# Minibinder mutations against phosphoribosylaminoimidazolesuccinocarboxamide synthase

Target sequence: TEVLVKKLKTIPVECVVRNYAAGSLCRRLGVEEGKELTPPTFELFFKDDALGDPMVNESQAIALGWATAEQLAKMKELTYQVNDVLKALFEAGNMLLVDF

Starting binder: QVTKKDLRKIMKEEIKKNGLDPDDEDLNYFLEQVIDSIIEIEKSRGKIPSPGEKPYYVLNFFLRSEPKGKITIRFVLKDN

Backbone model:
Amino acid sequence: TEVLVKKLKTIPVECVVRNYAAGSLCRRLGVEEGKELTPPTFELFFKDDALGDPMVNESQAIALGWATAEQLAKMKELTYQVNDVLKALFEAGNMLLVDF
Amino acid sequence: QVTKKDLRKIMKEEIKKNGLDPDDEDLNYFLEQVIDSIIEIEKSRGKIPSPGEKPYYVLNFFLRSEPKGKITIRFVLKDN
Repeated sequence: TEVLVKKLKTIPVECVVRNYAAGSLCRRLGVEEGKELTPPTFELFFKDDALGDPMVNESQAIALGWATAEQLAKMKELTYQVNDVLKALFEAGNMLLVDF
Repeated sequence: QVTKKDLRKIMKEEIKKNGLDPDDEDLNYFLEQVIDSIIEIEKSRGKIPSPGEKPYYVLNFFLRSEPKGKITIRFVLKDN
């Protein structure tokens, strides 16, 4: 959709949805790898290689002018909707979607 | 054993259920690549000697309208 393209093309914020704990989430929060996350988590990262793509929250992204509240709400809704489609596809293939 | 026809049916049902646009070119391109990858991995499931516990598989997908845009999917195989 148009919002998915904006997530990847023009807005300097990356969205991640996680269905299971893995990677940096485990290191940041001390959570056991593989823990099922219910509901799935939604995370934002600022796309800046020099800073190492640091994690940010929604208010920070808005206040710093990276995205509007409306843009973030649409990005979040779209990302969760796509997550549901992906989960169903991977489940049919006998696989578990961790994050994307 | 799941088929592409099965996955496309699921894809269309879930797109409708979630209110996504079924005619979105980027969405369809992305999901078809996911379907292709799922089928390819299922074909090789019993043949891949995976060192270590719970190996994660990583797939990288690019959008047609933004080739520098990348979607990375991480998943694990279920053993049932």

The target is phosphoribosylaminoimidazolesuccinocarboxamide synthase from Gammaproteobacteria, and the sequence shown may be only part of the enzyme. The site centres on a target helix carrying Q81, V85, L86, L89 and F90, followed by a strand from M95 to F100. The 80-residue binder lays two helices against that helix and pairs its second strand with the target strand through backbone hydrogen bonds. A binder loop reaches target A22 and E33.

All structures and mutation effects here are inferred from computational predictions, and none is measured. Each design is built on the current lead and compared with it, beginning with the starting binder. Target residues are labelled as such; all others belong to the binder.

## The rim around target A88 to N94

Design 1 combines I10T and K78Q. Under this variant, interaction with the target is expected to be unaffected. In the first helix, T10 touches target A88 and L89 as isoleucine does. Just past the second strand, Q78 gives up the salt bridge to target E91 but keeps the backbone pairing with target N94, which suggests that the charge is dispensable. Neither mutation is kept.

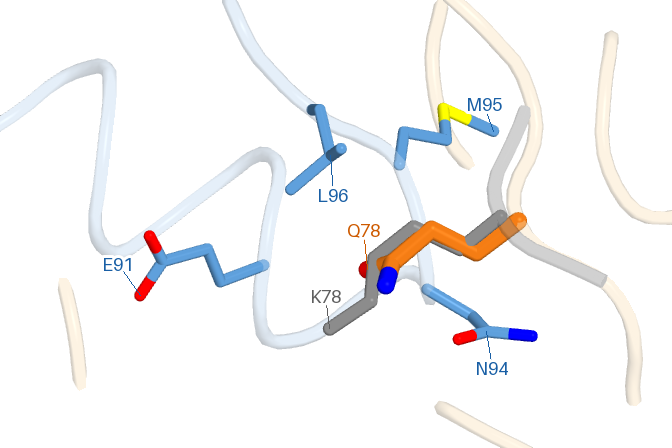
K78Q beside target E91, N94, M95 and L96, with the old side chain in gray, the new one in orange and target residues in blue. Throughout, dashed lines are the polar contacts of just the one model drawn; some don't hold up in repeat predictions, and the text doesn't count them.

Applied to this binder, I10V with R45K (design 2) is predicted to be neutral for binding. V10 still reaches target A88 and L89, while K45, in the second helix, loses arginine's hydrogen bond to the backbone of target N94. That bond appears to contribute little, and the current lead stands.

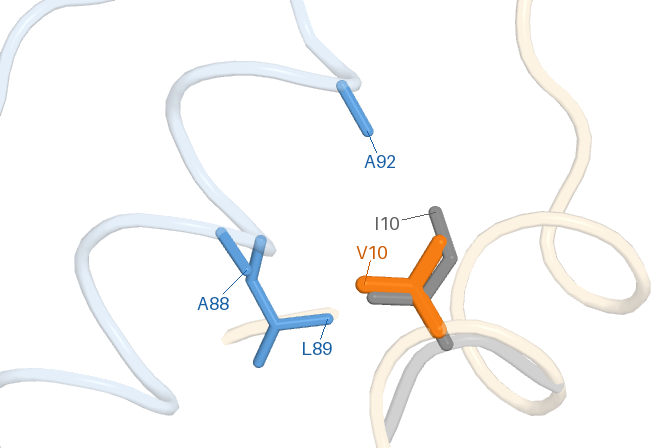
I10V beside target A88, L89 and A92.

Design 3 pairs L20H with E42H, which according to the structural model decreases binding. Loop residue H20 adds target L78 to its contact with target Q81. H42, in the second helix, hydrogen bonds to the backbone of target G93, which glutamate only grazes. Meanwhile R45 lets go of target N94, and I73 of target F100. The new contacts may come at the expense of the fit elsewhere, and the pair is dropped.

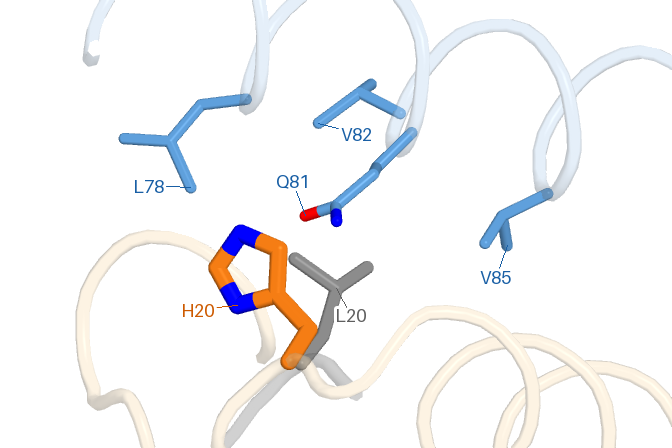
L20H beside target L78, Q81, V82 and V85.

## The loop at position 56 and the paired strand

Design 4 carries Q33K, E42Q and Y56E, and the predicted upshot is that it binds about the same. Y56 lies against target A22, E33 and V98 and hydrogen bonds to that glutamate. E56 loses all of this and puts like charges close together. Position 33 makes no lasting contact and position 42 remains marginal, so the contacts do not explain why the loss is tolerated. The current lead is retained.

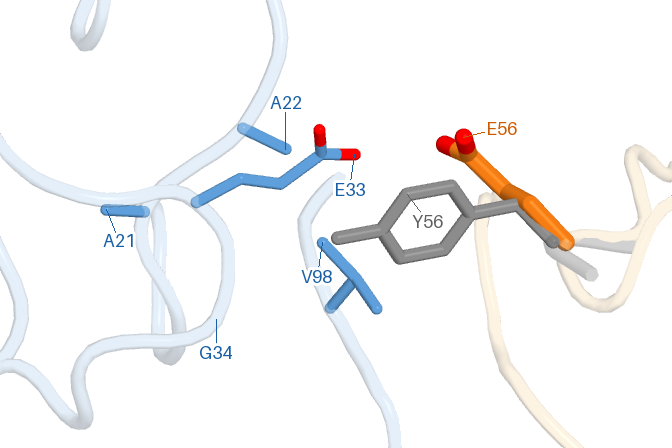
Y56E beside target A22, E33 and V98.

If you make V76L and K78R (design 5), modelled binding stays put. L76 keeps its backbone pairing with target L96, and its longer side chain reaches target V98. R78 holds on to target N94 but forms no salt bridge with target E91, despite its charge. The strand seems tolerant of these swaps, and neither is carried forward.

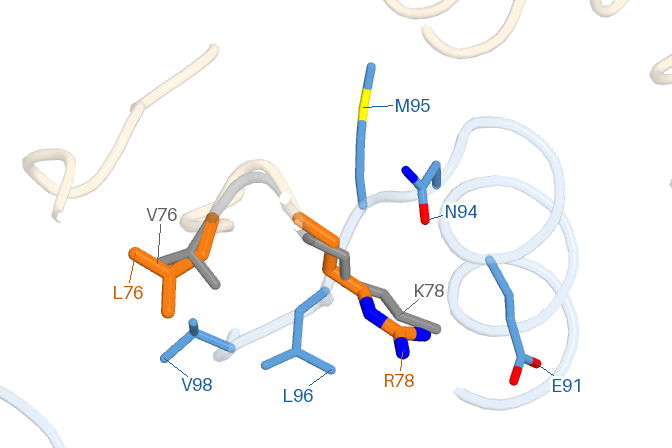
K78R and V76L beside target E91, N94, L96 and V98.

Against the target, Y56L with I73F (design 6) makes for an essentially unchanged binder in the prediction. L56 retains only target V98. On the second strand, F73 adds target L97 to isoleucine's contacts with target L86, F90 and F100. A loss and a gain may cancel, or both may be minor. The current lead stays.

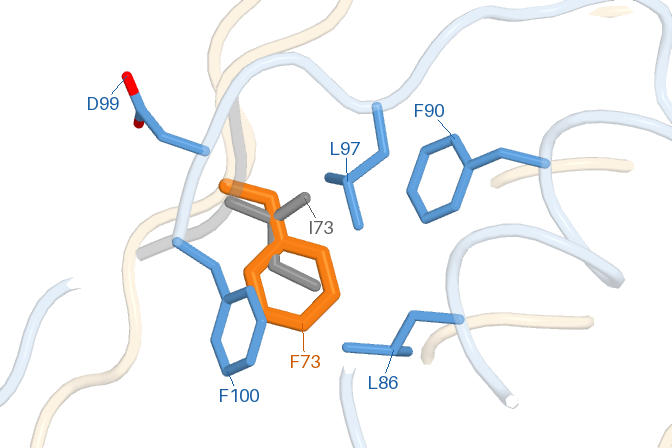
I73F beside target L86, F90, L97 and F100.

Design 7 introduces L63M, K70R and R74G, under which the computed interaction is about the same. Loop residue M63 loses target L8, and position 70 stays clear of the target. G74 loses the salt bridge to target D99 but keeps the backbone bonds to target V98 and D99. It also removes a positive charge near target R18, which might offset the loss. None of these is kept.

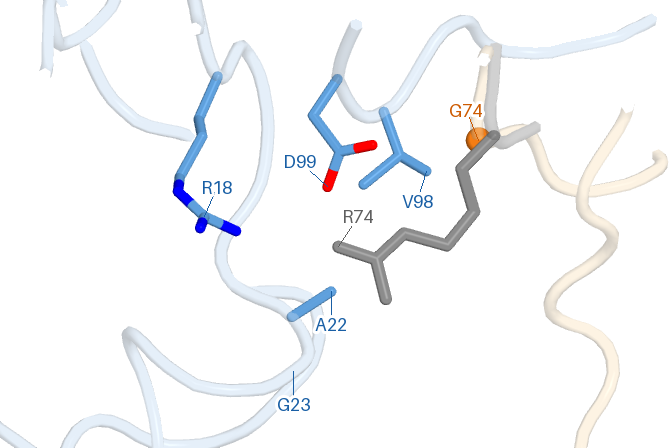
R74G beside target R18, V98 and D99.

## The second helix and the following loop

Applied together, I41V and V58N (design 8) are predicted to be beneficial for binding. V41 touches target M95 as isoleucine does, and position 58, in the first strand, has no stable target contact before or after. Elsewhere, R74 gains target V98 and N80 hydrogen bonds to target N94, while R45 loses its packing there. A subtle reseating is plausible, but neither mutation can be credited alone. This design becomes the current lead.

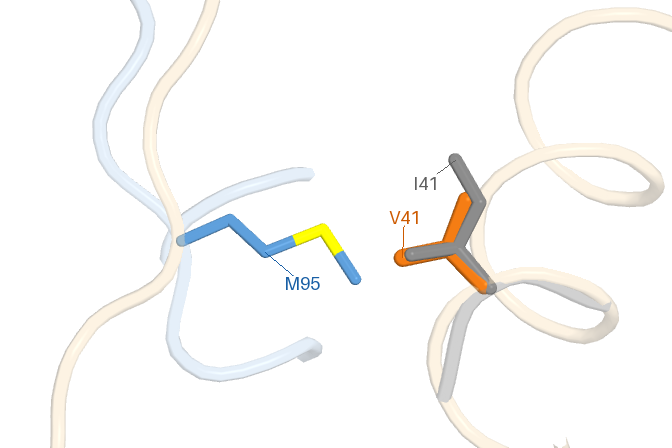
I41V beside target M95.

Design 9 combines D24S, V34F and I38Y. According to the model, they sharply decrease binding. In the current lead, loop residue D24 only brushes the target, while V34 and I38 together cover target L86, L89, F90 and M95. The variant cannot be placed reliably, so its contacts are unknown. Aromatic rings may be too bulky for this closely packed helix face, and the set is discarded.

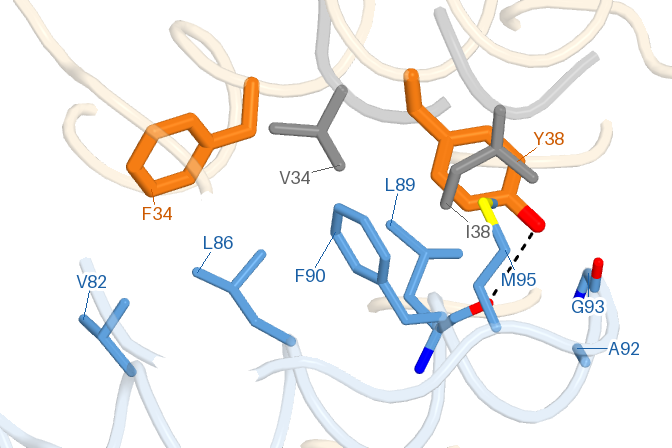
I38Y and V34F with target L86, L89, F90 and M95.

For design 10, with G46E, E53K and Y56F, the prediction is that it binds better. F56 keeps the ring contacts with target A22, E33 and V98 without tyrosine's hydrogen bond. Positions 46 and 53 make no persistent contact, and R45 loses a bond to the backbone of target G93. The contacts offer no clear cause, although a positive charge at 53 could suit a loop facing target E33. All three mutations join the current lead.

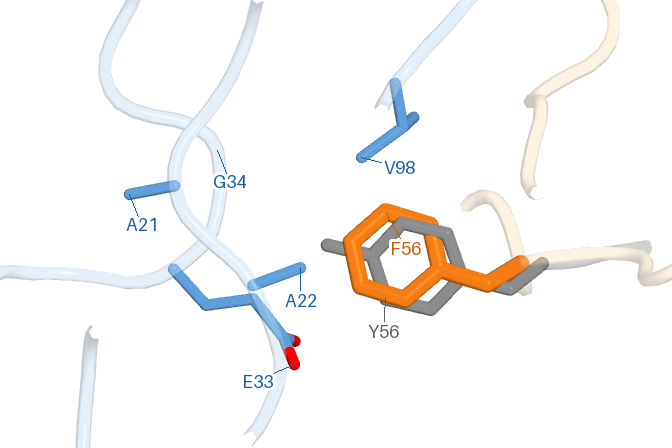
Y56F beside target A22, E33 and V98.

## The second strand and the hydrophobic patch

If you make L7W and R74H (design 11), predicted binding goes down steeply. In the first helix, W7 spreads from target L89 onto target A92 and G93, while I10 loses target A88 and L89. H74 keeps the strand pairing but trades the salt bridge with target D99 for a hydrogen bond. Since design 7 tolerates glycine at 74, crowding by tryptophan is the likelier cause, though it is not tested alone. Both are dropped.

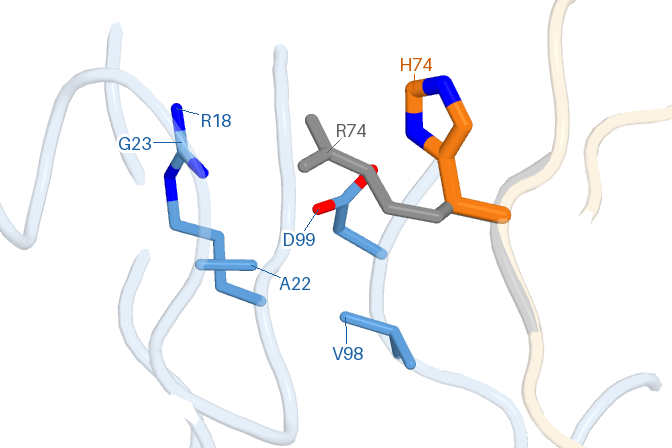
R74H beside target R18, A22, V98 and D99.

Design 12, I73D with R74N, makes for a worse binder in the model. Both positions disengage, losing the packing against target L86, F90 and F100 and the bonds to target V98 and D99. The binder shifts, and F56 leaves target A22 and E33. The cost of burying a carboxylate in a hydrophobic patch is a reasonable explanation. The current lead stands.

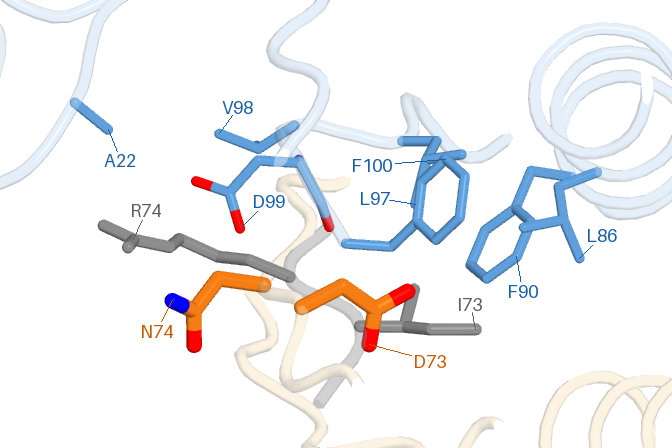
R74N and I73D with target L86, F90, V98, D99 and F100.

Under Q33K, I71L and I73F (design 13), interaction with the target is predicted to be disfavoured. K33 stays off the interface, position 71 skims target F100 either way, and F73 again adds target L97. D26 now sits near target E2, a possible source of repulsion. Because I73F also appears in the neutral design 6, the ring cannot simply be blamed. The mutations are not kept.

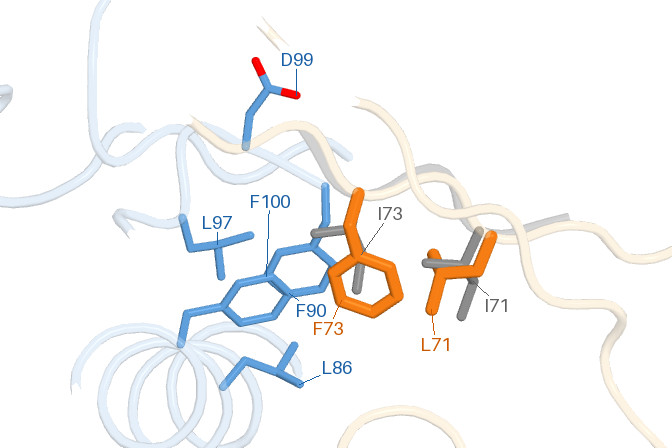
I73F and I71L beside target L86, F90, L97 and F100.

Applied to the current lead, I73N, R74V and V76L (design 14) are predicted to be detrimental. N73 takes over the backbone bonds to target V98 and D99 from position 74, and V74 turns toward target F90 and L97. L76 loses its pairing with target L96 and replaces L77 against target M95. The strand appears to slip in register, perhaps to keep asparagine out of the hydrophobic patch. This design is set aside.

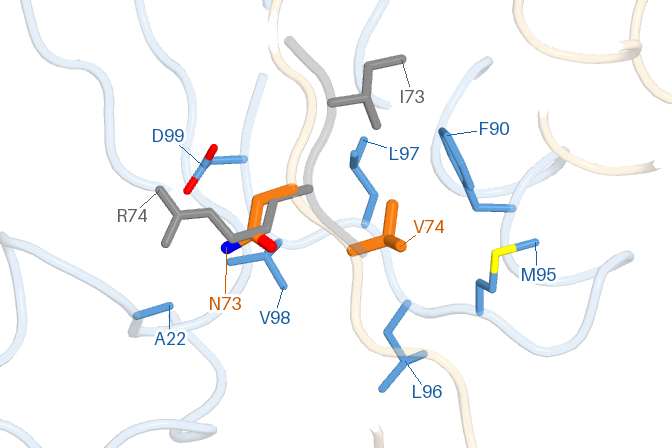
R74V and I73N beside target F90, L97, V98 and D99.

Design 15 pairs L27I with I73V, and according to the structural model this increases binding. V73 keeps target F90 and F100 but no longer reaches target L86. Position 27, in the second helix, exchanges a glancing contact with target V82 for one with target L78. Valine suits strands and may let this one settle more comfortably, although the two mutations are not separated. The pair enters the current lead.

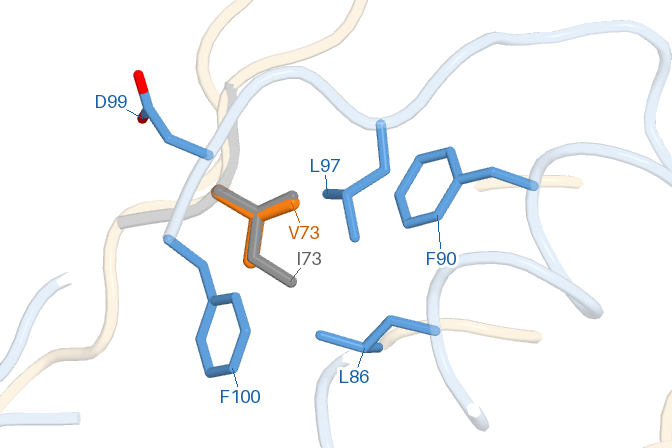
I73V beside target L86, F90 and F100.

With V34T and F75Q (design 16), the computed result is much weaker binding. T34 still touches target L86 and F90, but Q75 abandons the phenylalanine's place against target F90 and M95 and merely grazes target C15. The binder moves, and V76 loses its packing against target L96. Loss of an aromatic anchor is the likely cause, though a polar group at 34 may contribute. Neither is kept.

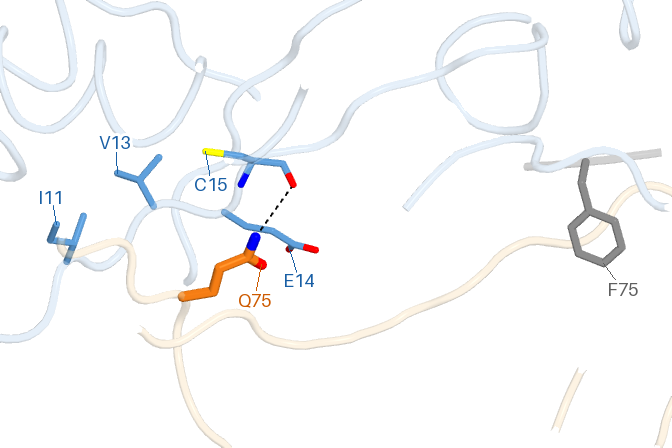
F75Q near target I11, V13, E14 and C15, with the old binder laid onto the new pose.

## The contacts at target E33 and along the first helix

If you make K53L and F56L (design 17), expected binding goes down. In the current lead, K53 now forms a salt bridge with target E33, which leucine cannot do. L56 keeps target V98 but loses target A22 and E33. Leucine at 56 is tolerated in design 6, so the lost charge, or the combined loss, may be what matters. The current lead is unchanged.

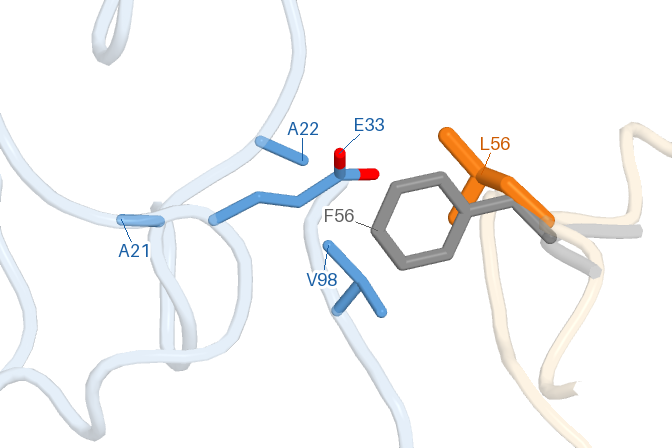
F56L beside target A22, E33 and V98.

Against the target, N18R with G69I (design 18) is predicted to make a far worse binder. In the first helix, R18 keeps a backbone hydrogen bond to target Q81 and moves its side chain onto target D84, forming a salt bridge. I69 loses only a faint contact with target V3. These contacts do not explain so large a drop; the loop may need glycine's backbone freedom. Both mutations are dropped.

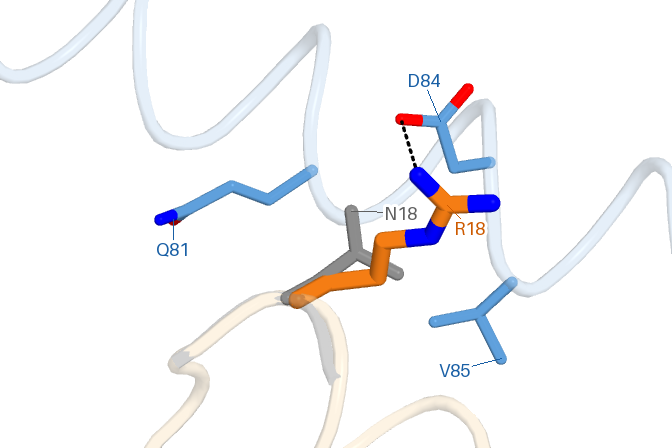
N18R beside target Q81, D84 and V85.

Under E14Q and V73I (design 19), the modelled interaction is disfavoured. Q14, in the first helix, lies against target V85 and A88 as glutamate does, and I73 regains target L86. The result agrees with a preference for valine at 73, but removing the charge at 14 could also matter. The current lead is retained.

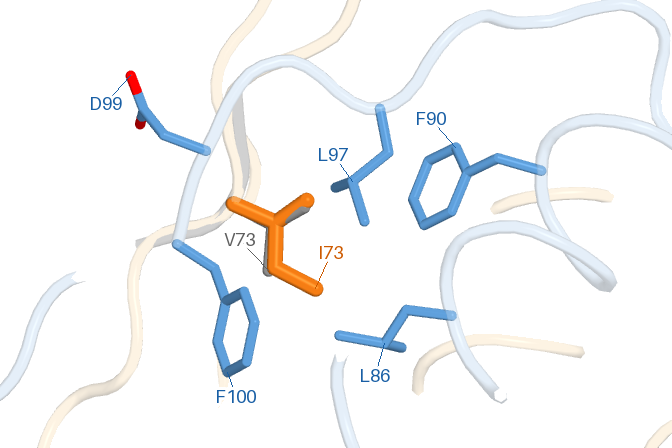
V73I beside target L86, F90 and F100.

## The whole interface

The best design overall is design 15, which carries L27I, I41V, G46E, E53K, Y56F, V58N and I73V. It is predicted to bind far better than the starting binder, and its interface is modelled with confidence.

Final binder: QVTKKDLRKIMKEEIKKNGLDPDDEDINYFLEQVIDSIIEVEKSREKIPSPGKKPFYNLNFFLRSEPKGKITVRFVLKDN

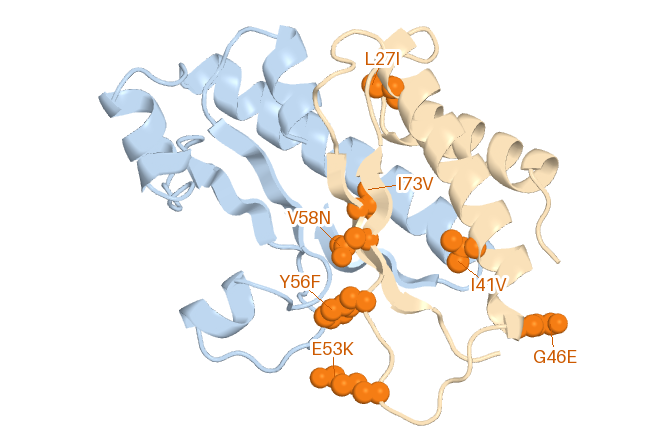
The final complex, with the target in pale blue, the binder in pale orange and the side chains that differ from the start as orange spheres.

The predictions favour a hydrophobic face over target L86, L89, F90 and M95. Modest aliphatic side chains at binder positions 7, 34, 38 and 41 supply it from the helices, with valine at 73 and phenylalanine at 75 on the strand. The backbones of positions 74, 76 and 78 pair with the target from N94 to D99, and their side chains appear more negotiable. Near target E33, the favoured combination is lysine at 53 with phenylalanine at 56.

The predictions disfavour designs with polar or charged residues at 73 or 75, large aromatics at 7 or at 34 and 38, or arginine at 18 combined with loss of glycine at 69. Extra contacts alone are a poor guide to predicted binding. Every design changes several residues at once, so each preference for a single position remains an inference.